The binder covered a surface of the Prevotellaceae ferric uptake regulation protein made up of an acidic helix, the loop leading into it, and neighbouring strands and loops with both hydrophobic and charged side chains. The binder was a nanobody, and all three of its complementarity-determining regions (CDRs) reached this surface. All structures and outcomes described here were computed, not measured.

Target sequence: MAREETQRAYDVLNKFLKSDNHRKTPERYAVLDAIYSMDSLFTMDALNEALNEKRFRVSRATLYNCMNLFLKLGLVVRHHLQDAIVYEAAFSAQGYVRLICRMCGRVTELKNLELEKTIGEMKISRFRKDNFTLYLYGVCGKCQSKKIR

Starting nanobody: QVQLQESGGGLVQAGGSLRLSCTTSGFTLSNYNMSWFRQAPGEEREFVGEIFALSTSTRYADSVKGRFTISRDNAKNTFYLQMNSLKTEDTAVYYCARAKSLLSSTSAESYDPWGQGTQVTVSS

The two are predicted to dock like this:
């Protein structure tokens, strides 16, 4: 049974493919399904391994091309964490605050209802708000207790 | 095929030490947060500690902090738990588990797959 977020992602991809030079390839749908089956943040290598675990092997070039398309379509979010590029399913991350420790790389999350209300009430001329995720970079409690040199 | 297998459990006297190993296959160990959990009879699985995917940084439950140390050897696809100054309260089945994401979590629902477990029994 597909989750609501996954179905939204399929609808966006289907609309794009129907409105353009519409090659429906199994690889695009397999990659999208794998992304929306990931639990939050992942690397390209972990995504590739998840596809292999599902016995749907794709070339690195195909994986990269799919990711670029999905970034353009707003189906995936990319950001940098230390020396790594990480991704997440855009529709699964809605309304979360991601806390990233710049010292140790620990990543956690929380929800803040006041922030969601504030963003939801923000008036932006000629712009439809689809979603948001806030990334906060700081220092976790463990790293704050270490001596500064 | 993804597999996790714990080893190194057994019977040990209180105050003693034991080293658990989690041998993994079918994935690149350094791509994932990895955790140790434990389960005493009649209780839910309890978080013991985790190591983060892209670093050597670790985090531990308060009950084991200072006594247990997590490490990994990415070349051997092996994840370790060094247990020192063992107490009878540490008696449990110990599990290794692979995180579903890069998020730090103490919740068992954030992990899949799991090993089959190894028994640690600490006698007085």
């Amino acid at each position: 049974m597909a989750r609501e977020e996954t179905q939204r992602a399929y609808d966006v991809l289907n609309k794009f493919l129907k409105s353009d030079n519409h090659r429906k390839t199994p690889e695009r749908y397999a990659v999208l399904d794998a992304i929306y089956s990931m639990d939050s943040l992942f690397t390209m290598d972990a995504l590739n391994e998840a596809l292999n675990e599902k016995r749907f092997r794709v070339s690195r070039a195909t994986l990269y091309n799919c990711m670029n398309l999905f970034l353009k379509l707003g189906l995936v979010v990319r950001h940098h964490l230390q020396d790594a590029i990480v991704y997440e399913a855009a529709f699964s991350a809605q309304g979360y605050v991601r806390l990233i420790c710049r010292m140790c790389g620990r990543v956690t999350e929380l929800k803040n209802l006041e922030l969601e209300k504030t963003i939801g009430e923000m008036k932006i001329s000629r712009f439809r708000k689809d979603n948001f995720t806030l990334y906060l970079y700081g220092v976790c409690g463990k790293c704050q207790s270490k001596k500064i040199r | 095929q993804v597999q996790l297998q714990e080893s190194g459990g057994g019977l040990v006297q209180a105050g003693g030490s034991l080293r658990l190993s989690c041998t993994t296959s079918g994935f690149t160990l350094s791509n994932y947060n990895m955790s140790w959990f434990r389960q005493a009879p009649g209780e839910e699985r309890e978080f013991v500690g985790e190591i983060f995917a892209l670093s050597t940084s670790t985090r531990y439950a308060d009950s084991v902090k200072g006594r247990f140390t997590i490490s990994r050897d990415n070349a051997k696809n092996t994840f370790y738990l060094q247990m020192n100054s063992l107490k009878t309260e540490d008696t449990a089945v110990y599990y290794c588990a692979r995180a579903k994401s890069l998020l730090s979590s103490t919740s068992a629902e954030s992990y899949d797959p799991w090993g089959q477990g190894t028994q640690v029994t600490v006698s007085s």

Residues were numbered sequentially along each chain, not by an antibody scheme. Each trial mutated the baseline, meaning the best design so far, and was compared with it.

## Trial 1: CDR3

The binder received serine in place of Leu103 and tryptophan in place of Ser104. Leu103 had rested against target Ser40, Val107, Thr108 and Glu109, while Ser104 hydrogen-bonded to target Arg106 and paired backbones with Val107. Predicted binding was greatly reduced. No reliable pose emerged, and the mutations' effects could not be separated.

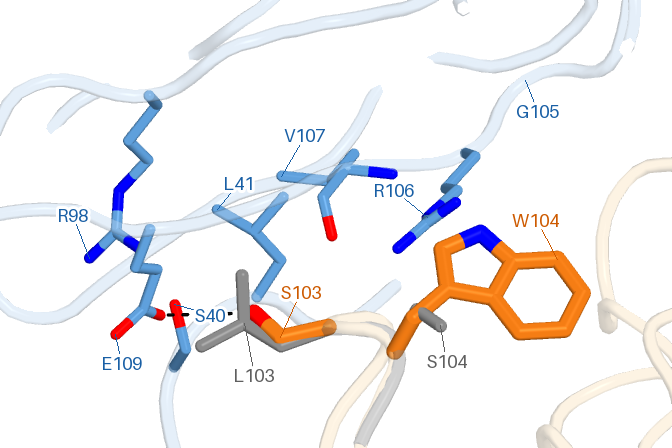
Serine in place of Leu103 and tryptophan in place of Ser104, with old side chains gray, new ones orange and target residues, including Arg106 and Val107, blue. These views use one predicted model apiece and draw its polar contacts as dashes; the text goes by what most predictions agree on, which may be fewer bonds.

## Trial 2: CDR2

Isoleucine was put in place of Ser57, which only grazed target Cys104. Predicted affinity decreased sharply. The complex could not be modelled with confidence; possibly a larger, branched side chain lacked room here.

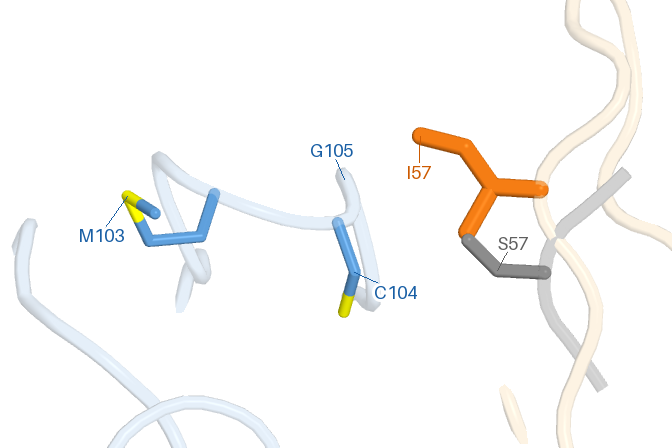
Isoleucine in place of Ser57, near target Cys104.

## Trial 3: CDR3

This trial combined isoleucine in place of Leu102 with methionine in place of Leu103. Leu102 had contacted target Leu41, Phe42 and Val86 and paired backbones with Leu41, while Leu103 spanned target Ser40 and the Val107 strand. The variant was expected to be a much weaker binder. Its placement was uncertain, but since both replacements were hydrophobic, shape probably mattered too.

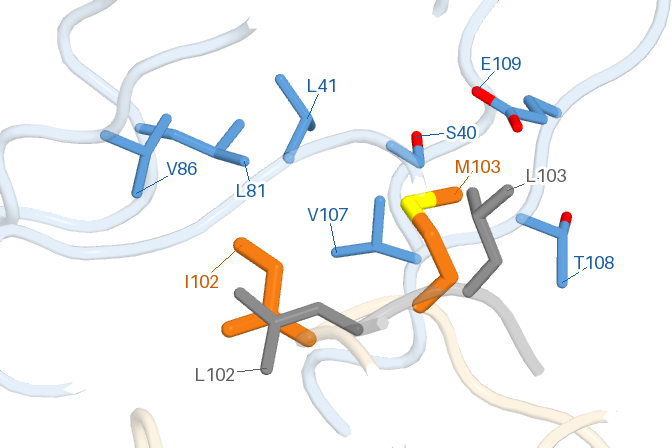
Isoleucine in place of Leu102 and methionine in place of Leu103, with target Leu41, Val86 and Val107.

## Trial 4: CDR1

The mutations were asparagine in place of Thr28 and arginine in place of Asn31. Both original residues hydrogen-bonded to Glu49 on the target's acidic helix. Predicted binding was far weaker. No dependable pose resulted, and any attraction from the added positive charge apparently failed to offset the disturbance.

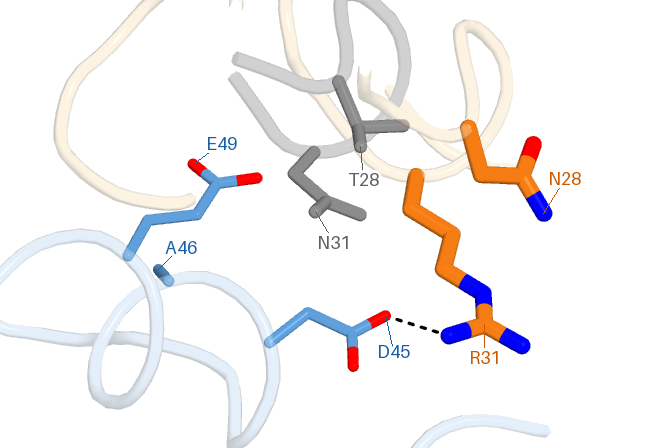
Asparagine in place of Thr28 and arginine in place of Asn31, near target Asp45 and Glu49.

## Trial 5: CDR3

Serine in place of Leu103 was tested alone, removing the side chain that lay against target Ser40, Val107, Thr108 and Glu109. Predicted affinity decreased. The binding geometry was unresolved, but serine probably offered too little nonpolar surface. The larger loss in trial 1 suggested that Trp104 had imposed its own penalty.

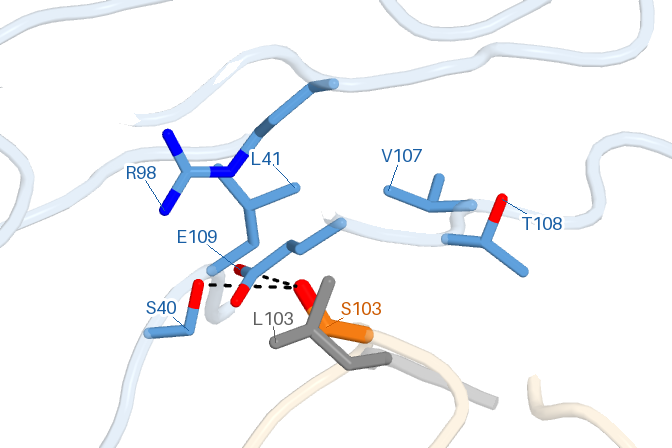
Serine in place of Leu103, with target Ser40, Val107 and Glu109.

## Trial 6: CDR2

Glycine in place of Phe52 removed a ring that leaned on target Arg106. Predicted binding was essentially unchanged, and the baseline was retained. Gly52 made no persistent contact, suggesting that the ring contributed little in this design.

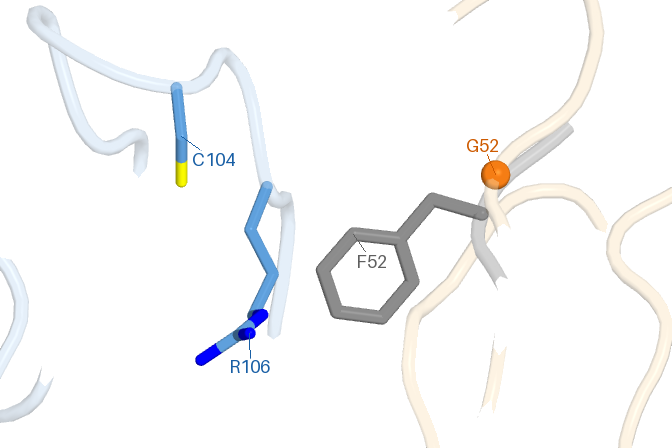
Glycine in place of Phe52, near target Cys104 and Arg106.

## Trial 7: CDR2 and CDR3

Tyrosine went in place of Leu54, which brushed target Ala84, and aspartate in place of Leu102, which sat against target Leu41, Phe42 and Val86. Predicted binding was greatly reduced. No trustworthy pose was obtained. A charge on that hydrophobic patch was a plausible cause, although the tyrosine may have contributed.

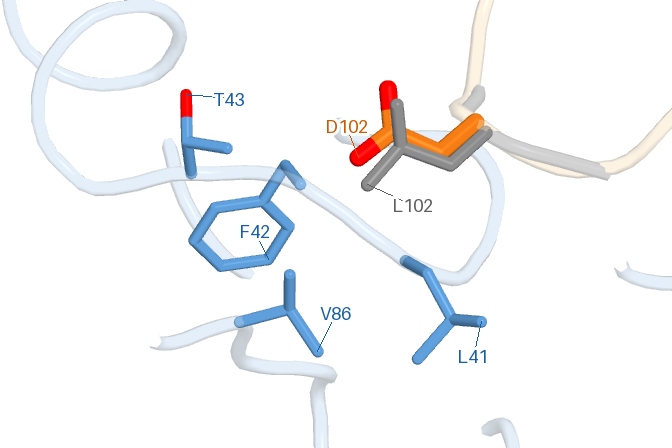
Aspartate in place of Leu102, laid onto the earlier design's pose beside target Leu41, Phe42 and Val86.

## Trial 8: CDR3

The variant carried phenylalanine in place of Leu102 and serine in place of Leu103. These leucines had covered the target's Leu41 patch and Val107 strand, respectively. Predicted affinity decreased steeply, and the pose was uncertain. The loss exceeded that from Ser103 alone, suggesting that the ring fitted less well than leucine.

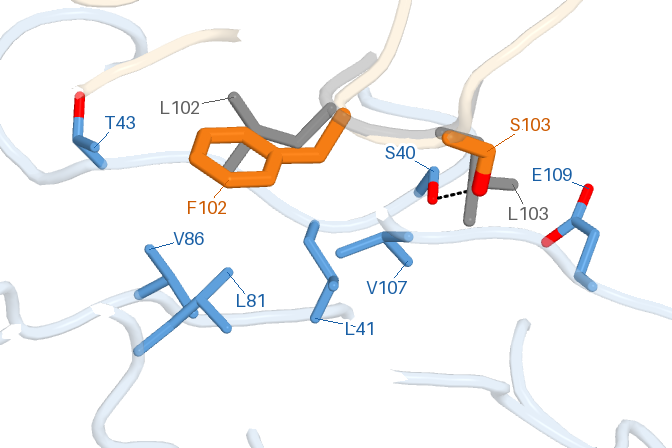
Phenylalanine in place of Leu102 and serine in place of Leu103, with target Leu41, Val86 and Val107.

## Trial 9: CDR1 and CDR2

The binder received aspartate in place of Gly26 and glycine in place of Ser57. The old residues had made only glancing contact with target Glu53 and Cys104, respectively. Predicted binding was greatly improved, and both mutations entered the baseline.

Asp26 had no lasting contact and Gly57 still only skimmed target Cys104. Elsewhere, binder Phe52 gained contact with target Cys104 and Gly105, and binder Leu54 with target Gln82, while binder Ser101 lost target Ser40. Glycine may have let CDR2 settle closer, although neither mutation was tested alone.

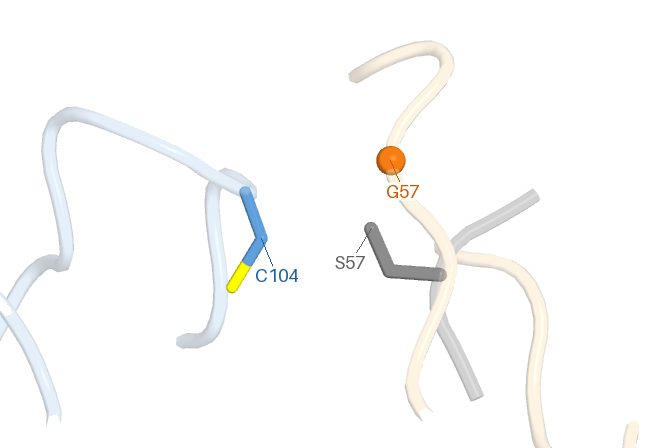
Glycine in place of Ser57, near target Cys104.

## Trial 10: CDR2

Asparagine was put in place of Phe52, which now lay across target Cys104, Gly105 and Arg106. The result was expected to be a much weaker binder. Asn52 scarcely reached target Gly105 and Arg106, and binder Leu54 lost target Gln82. Since glycine had been tolerated here earlier, the ring had probably become important only with its broader contact.

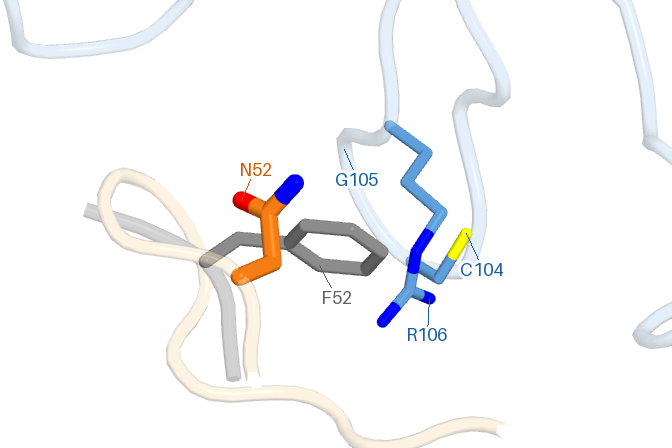
Asparagine in place of Phe52, with target Cys104, Gly105 and Arg106.

## Trial 11: CDR3

Tyrosine was introduced in place of Ser101, which rested on target Asp39. Predicted binding was far weaker. Tyr101 touched target Met38, Asp39 and Ser40 and hydrogen-bonded to the Asp39 backbone, while binder Arg98 gained a salt bridge to target Glu49. However, binder Thr28 lost its hydrogen bonds to Glu49, and binder Val2 left target Glu53. The bulky ring may have shifted the nanobody on the acidic helix.

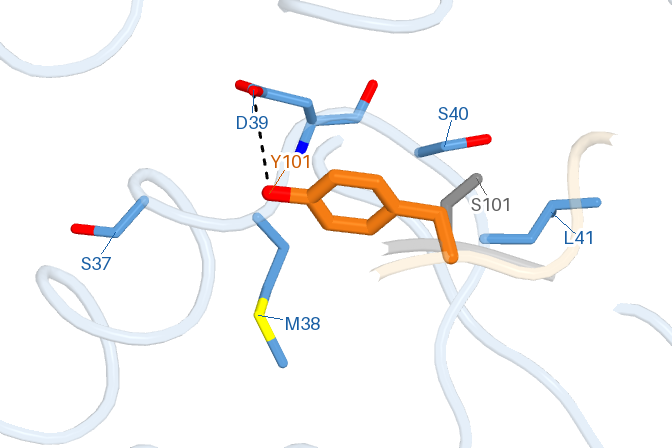
Tyrosine in place of Ser101, beside target Met38, Asp39 and Ser40.

## Trial 12: CDR2

Tryptophan was tested in place of Arg59, which lay against target Arg106 and Lys142. Predicted affinity increased, and the mutation was carried forward. Trp59 touched the same residues without placing a positive charge beside Arg106. The gain probably came from relieving repulsion while offering a broad ring to those long side chains.

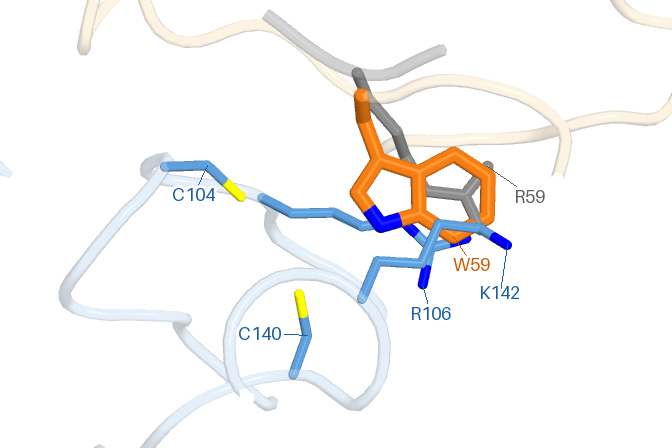
Tryptophan in place of Arg59, with target Arg106 and Lys142.

## Trial 13: CDR2 and CDR3

This trial paired proline in place of Ser55 with tryptophan in place of Leu102. Ser55 had hydrogen-bonded to the target's Cys104 backbone and touched Gly105; Leu102 contacted target Leu41, Phe42 and Val86. Predicted binding was greatly reduced.

Pro55 lost the hydrogen bond and touched target Gln82 instead. Trp102 kept its backbone pairing and spread to target Leu81, Gln82, Ala84 and Val107, but left Phe42. Binder Phe52 lost target Cys104 and Gly105, and binder Tyr32 its hydrogen bond to target Glu49. Either mutation could have displaced the surrounding loops.

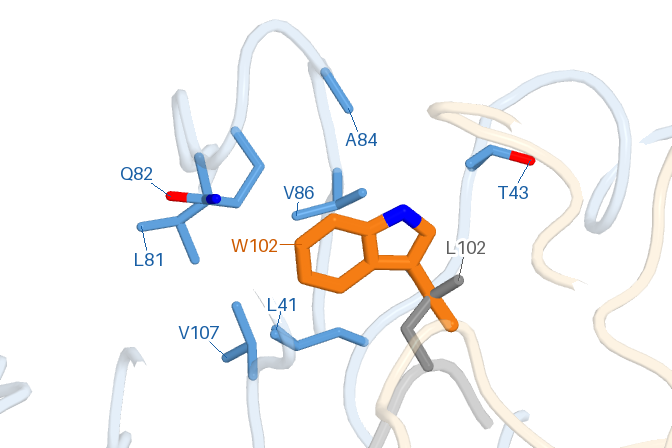
Tryptophan in place of Leu102, among target Leu41, Leu81 and Val86.

## Trial 14: CDR2 and CDR3

Glutamate went in place of Trp59, which contacted target Arg106 and Lys142, and aspartate in place of Ser104, which hydrogen-bonded to Arg106. Predicted affinity decreased sharply. Both acids formed salt bridges with target Arg106, and Glu59 also with target Lys142. However, binder Asp62 lost its own bridge to Lys142, and binder Phe52 lost target Gly105. The clustered acids may have competed for partners without repaying the cost of shedding water.

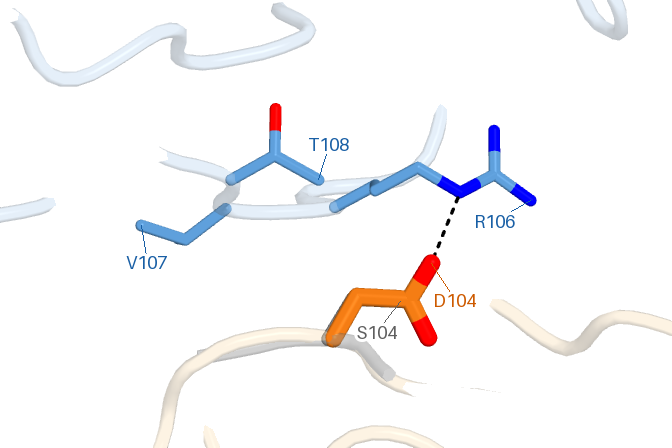
Aspartate in place of Ser104, beside target Arg106 and Val107.

## Trial 15: CDR1 and CDR2

The mutations were proline in place of Tyr32 and leucine in place of Gly57. Tyr32 had contacted target Ala46 and hydrogen-bonded to Glu49, while Gly57 lightly touched target Cys104. Predicted binding was much weaker. No reliable complex emerged; lost helix contacts and crowding at position 57 were both plausible causes.

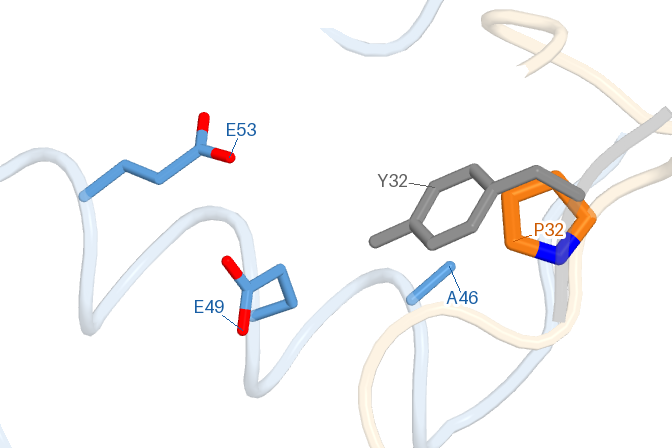
Proline in place of Tyr32, near target Ala46, Glu49 and Glu53.

## Trial 16: CDR1 and CDR3

Glycine was restored in place of Asp26, which had no stable contact, and isoleucine put in place of Leu103, which touched target Ser40, Val107 and Glu109. Predicted binding was about unchanged, so the baseline stood. Gly26 also lacked stable contact, while Ile103 met target Leu41, Thr108 and Glu109, apparently an adequate alternative. Unless the mutations offset each other, Gly57 was the likelier source of the gain in trial 9.

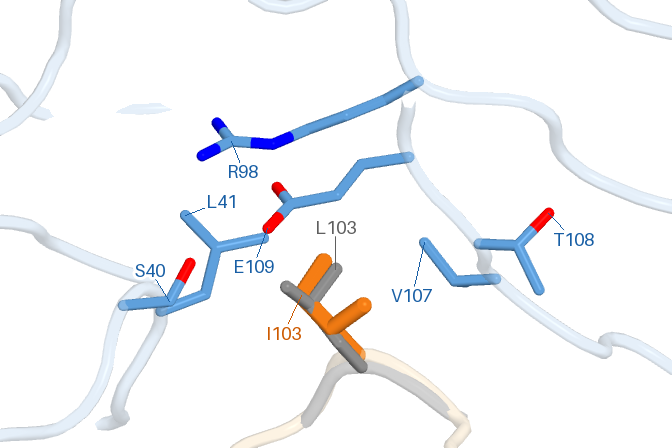
Isoleucine in place of Leu103, with target Leu41, Thr108 and Glu109.

## Trial 17: CDR3

Tyrosine was put in place of both Ser101 and Leu103. In this baseline, Ser101 hydrogen-bonded to the target's Asp39 backbone, and Leu103 touched target Ser40, Val107 and Glu109. The variant was expected to be a weaker binder. Tyr103 kept the leucine's partners, but Tyr101 exchanged target Asp39 for Ser40. Binder Lys100 also lost Asp39, and binder Leu102 lost its backbone bond to target Leu41, suggesting that the added bulk distorted CDR3.

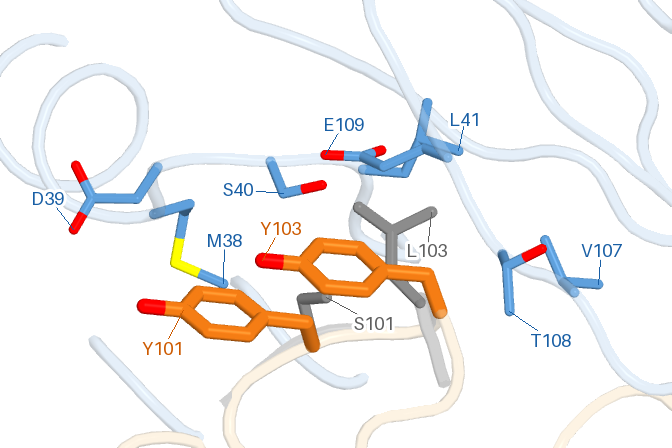
Tyrosine in place of both Ser101 and Leu103, with target Asp39, Ser40, Val107 and Glu109.

## The final design

The best design came from trial 12 and carried aspartate in place of Gly26, glycine in place of Ser57 and tryptophan in place of Arg59. Its interface was modelled with confidence, and its predicted binding was far stronger than that of the starting nanobody.

Final sequence: QVQLQESGGGLVQAGGSLRLSCTTSDFTLSNYNMSWFRQAPGEEREFVGEIFALSTGTWYADSVKGRFTISRDNAKNTFYLQMNSLKTEDTAVYYCARAKSLLSSTSAESYDPWGQGTQVTVSS

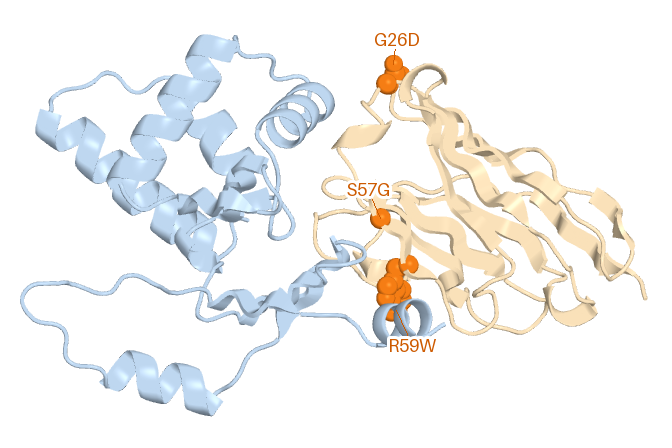
The whole final complex, with the target pale blue, the binder pale orange and side chains that differ from the start as orange spheres.

## What the predictions favored

In CDR3, the predictions favored leucine at 102 against target Leu41, Phe42 and Val86, and leucine or isoleucine at 103 against the adjacent strand. Small serines at 101 and 104 flanked this pair, in a loop whose backbone bonded to target Leu41 and Val107.

In CDR2, they favored glycine at 57 together with phenylalanine at 52, and an uncharged aromatic, tryptophan, at 59 against target Arg106 and Lys142. The best design also retained polar partners: binder Ser55 for the target's Cys104 backbone, binder Thr28 and Tyr32 for target Glu49, binder Arg98 for target Glu53, and binder Asp62 for target Lys142.

Single mutations argued against isoleucine at 57, tyrosine at 101, serine at 103 and asparagine at 52. Replacing binder Leu102 or adding acids around target Arg106 was also disfavored, though only in paired mutations. Extra contacts and salt bridges did not improve predicted binding when established hydrogen bonds or CDR2 packing were lost through bulkier or charged replacements.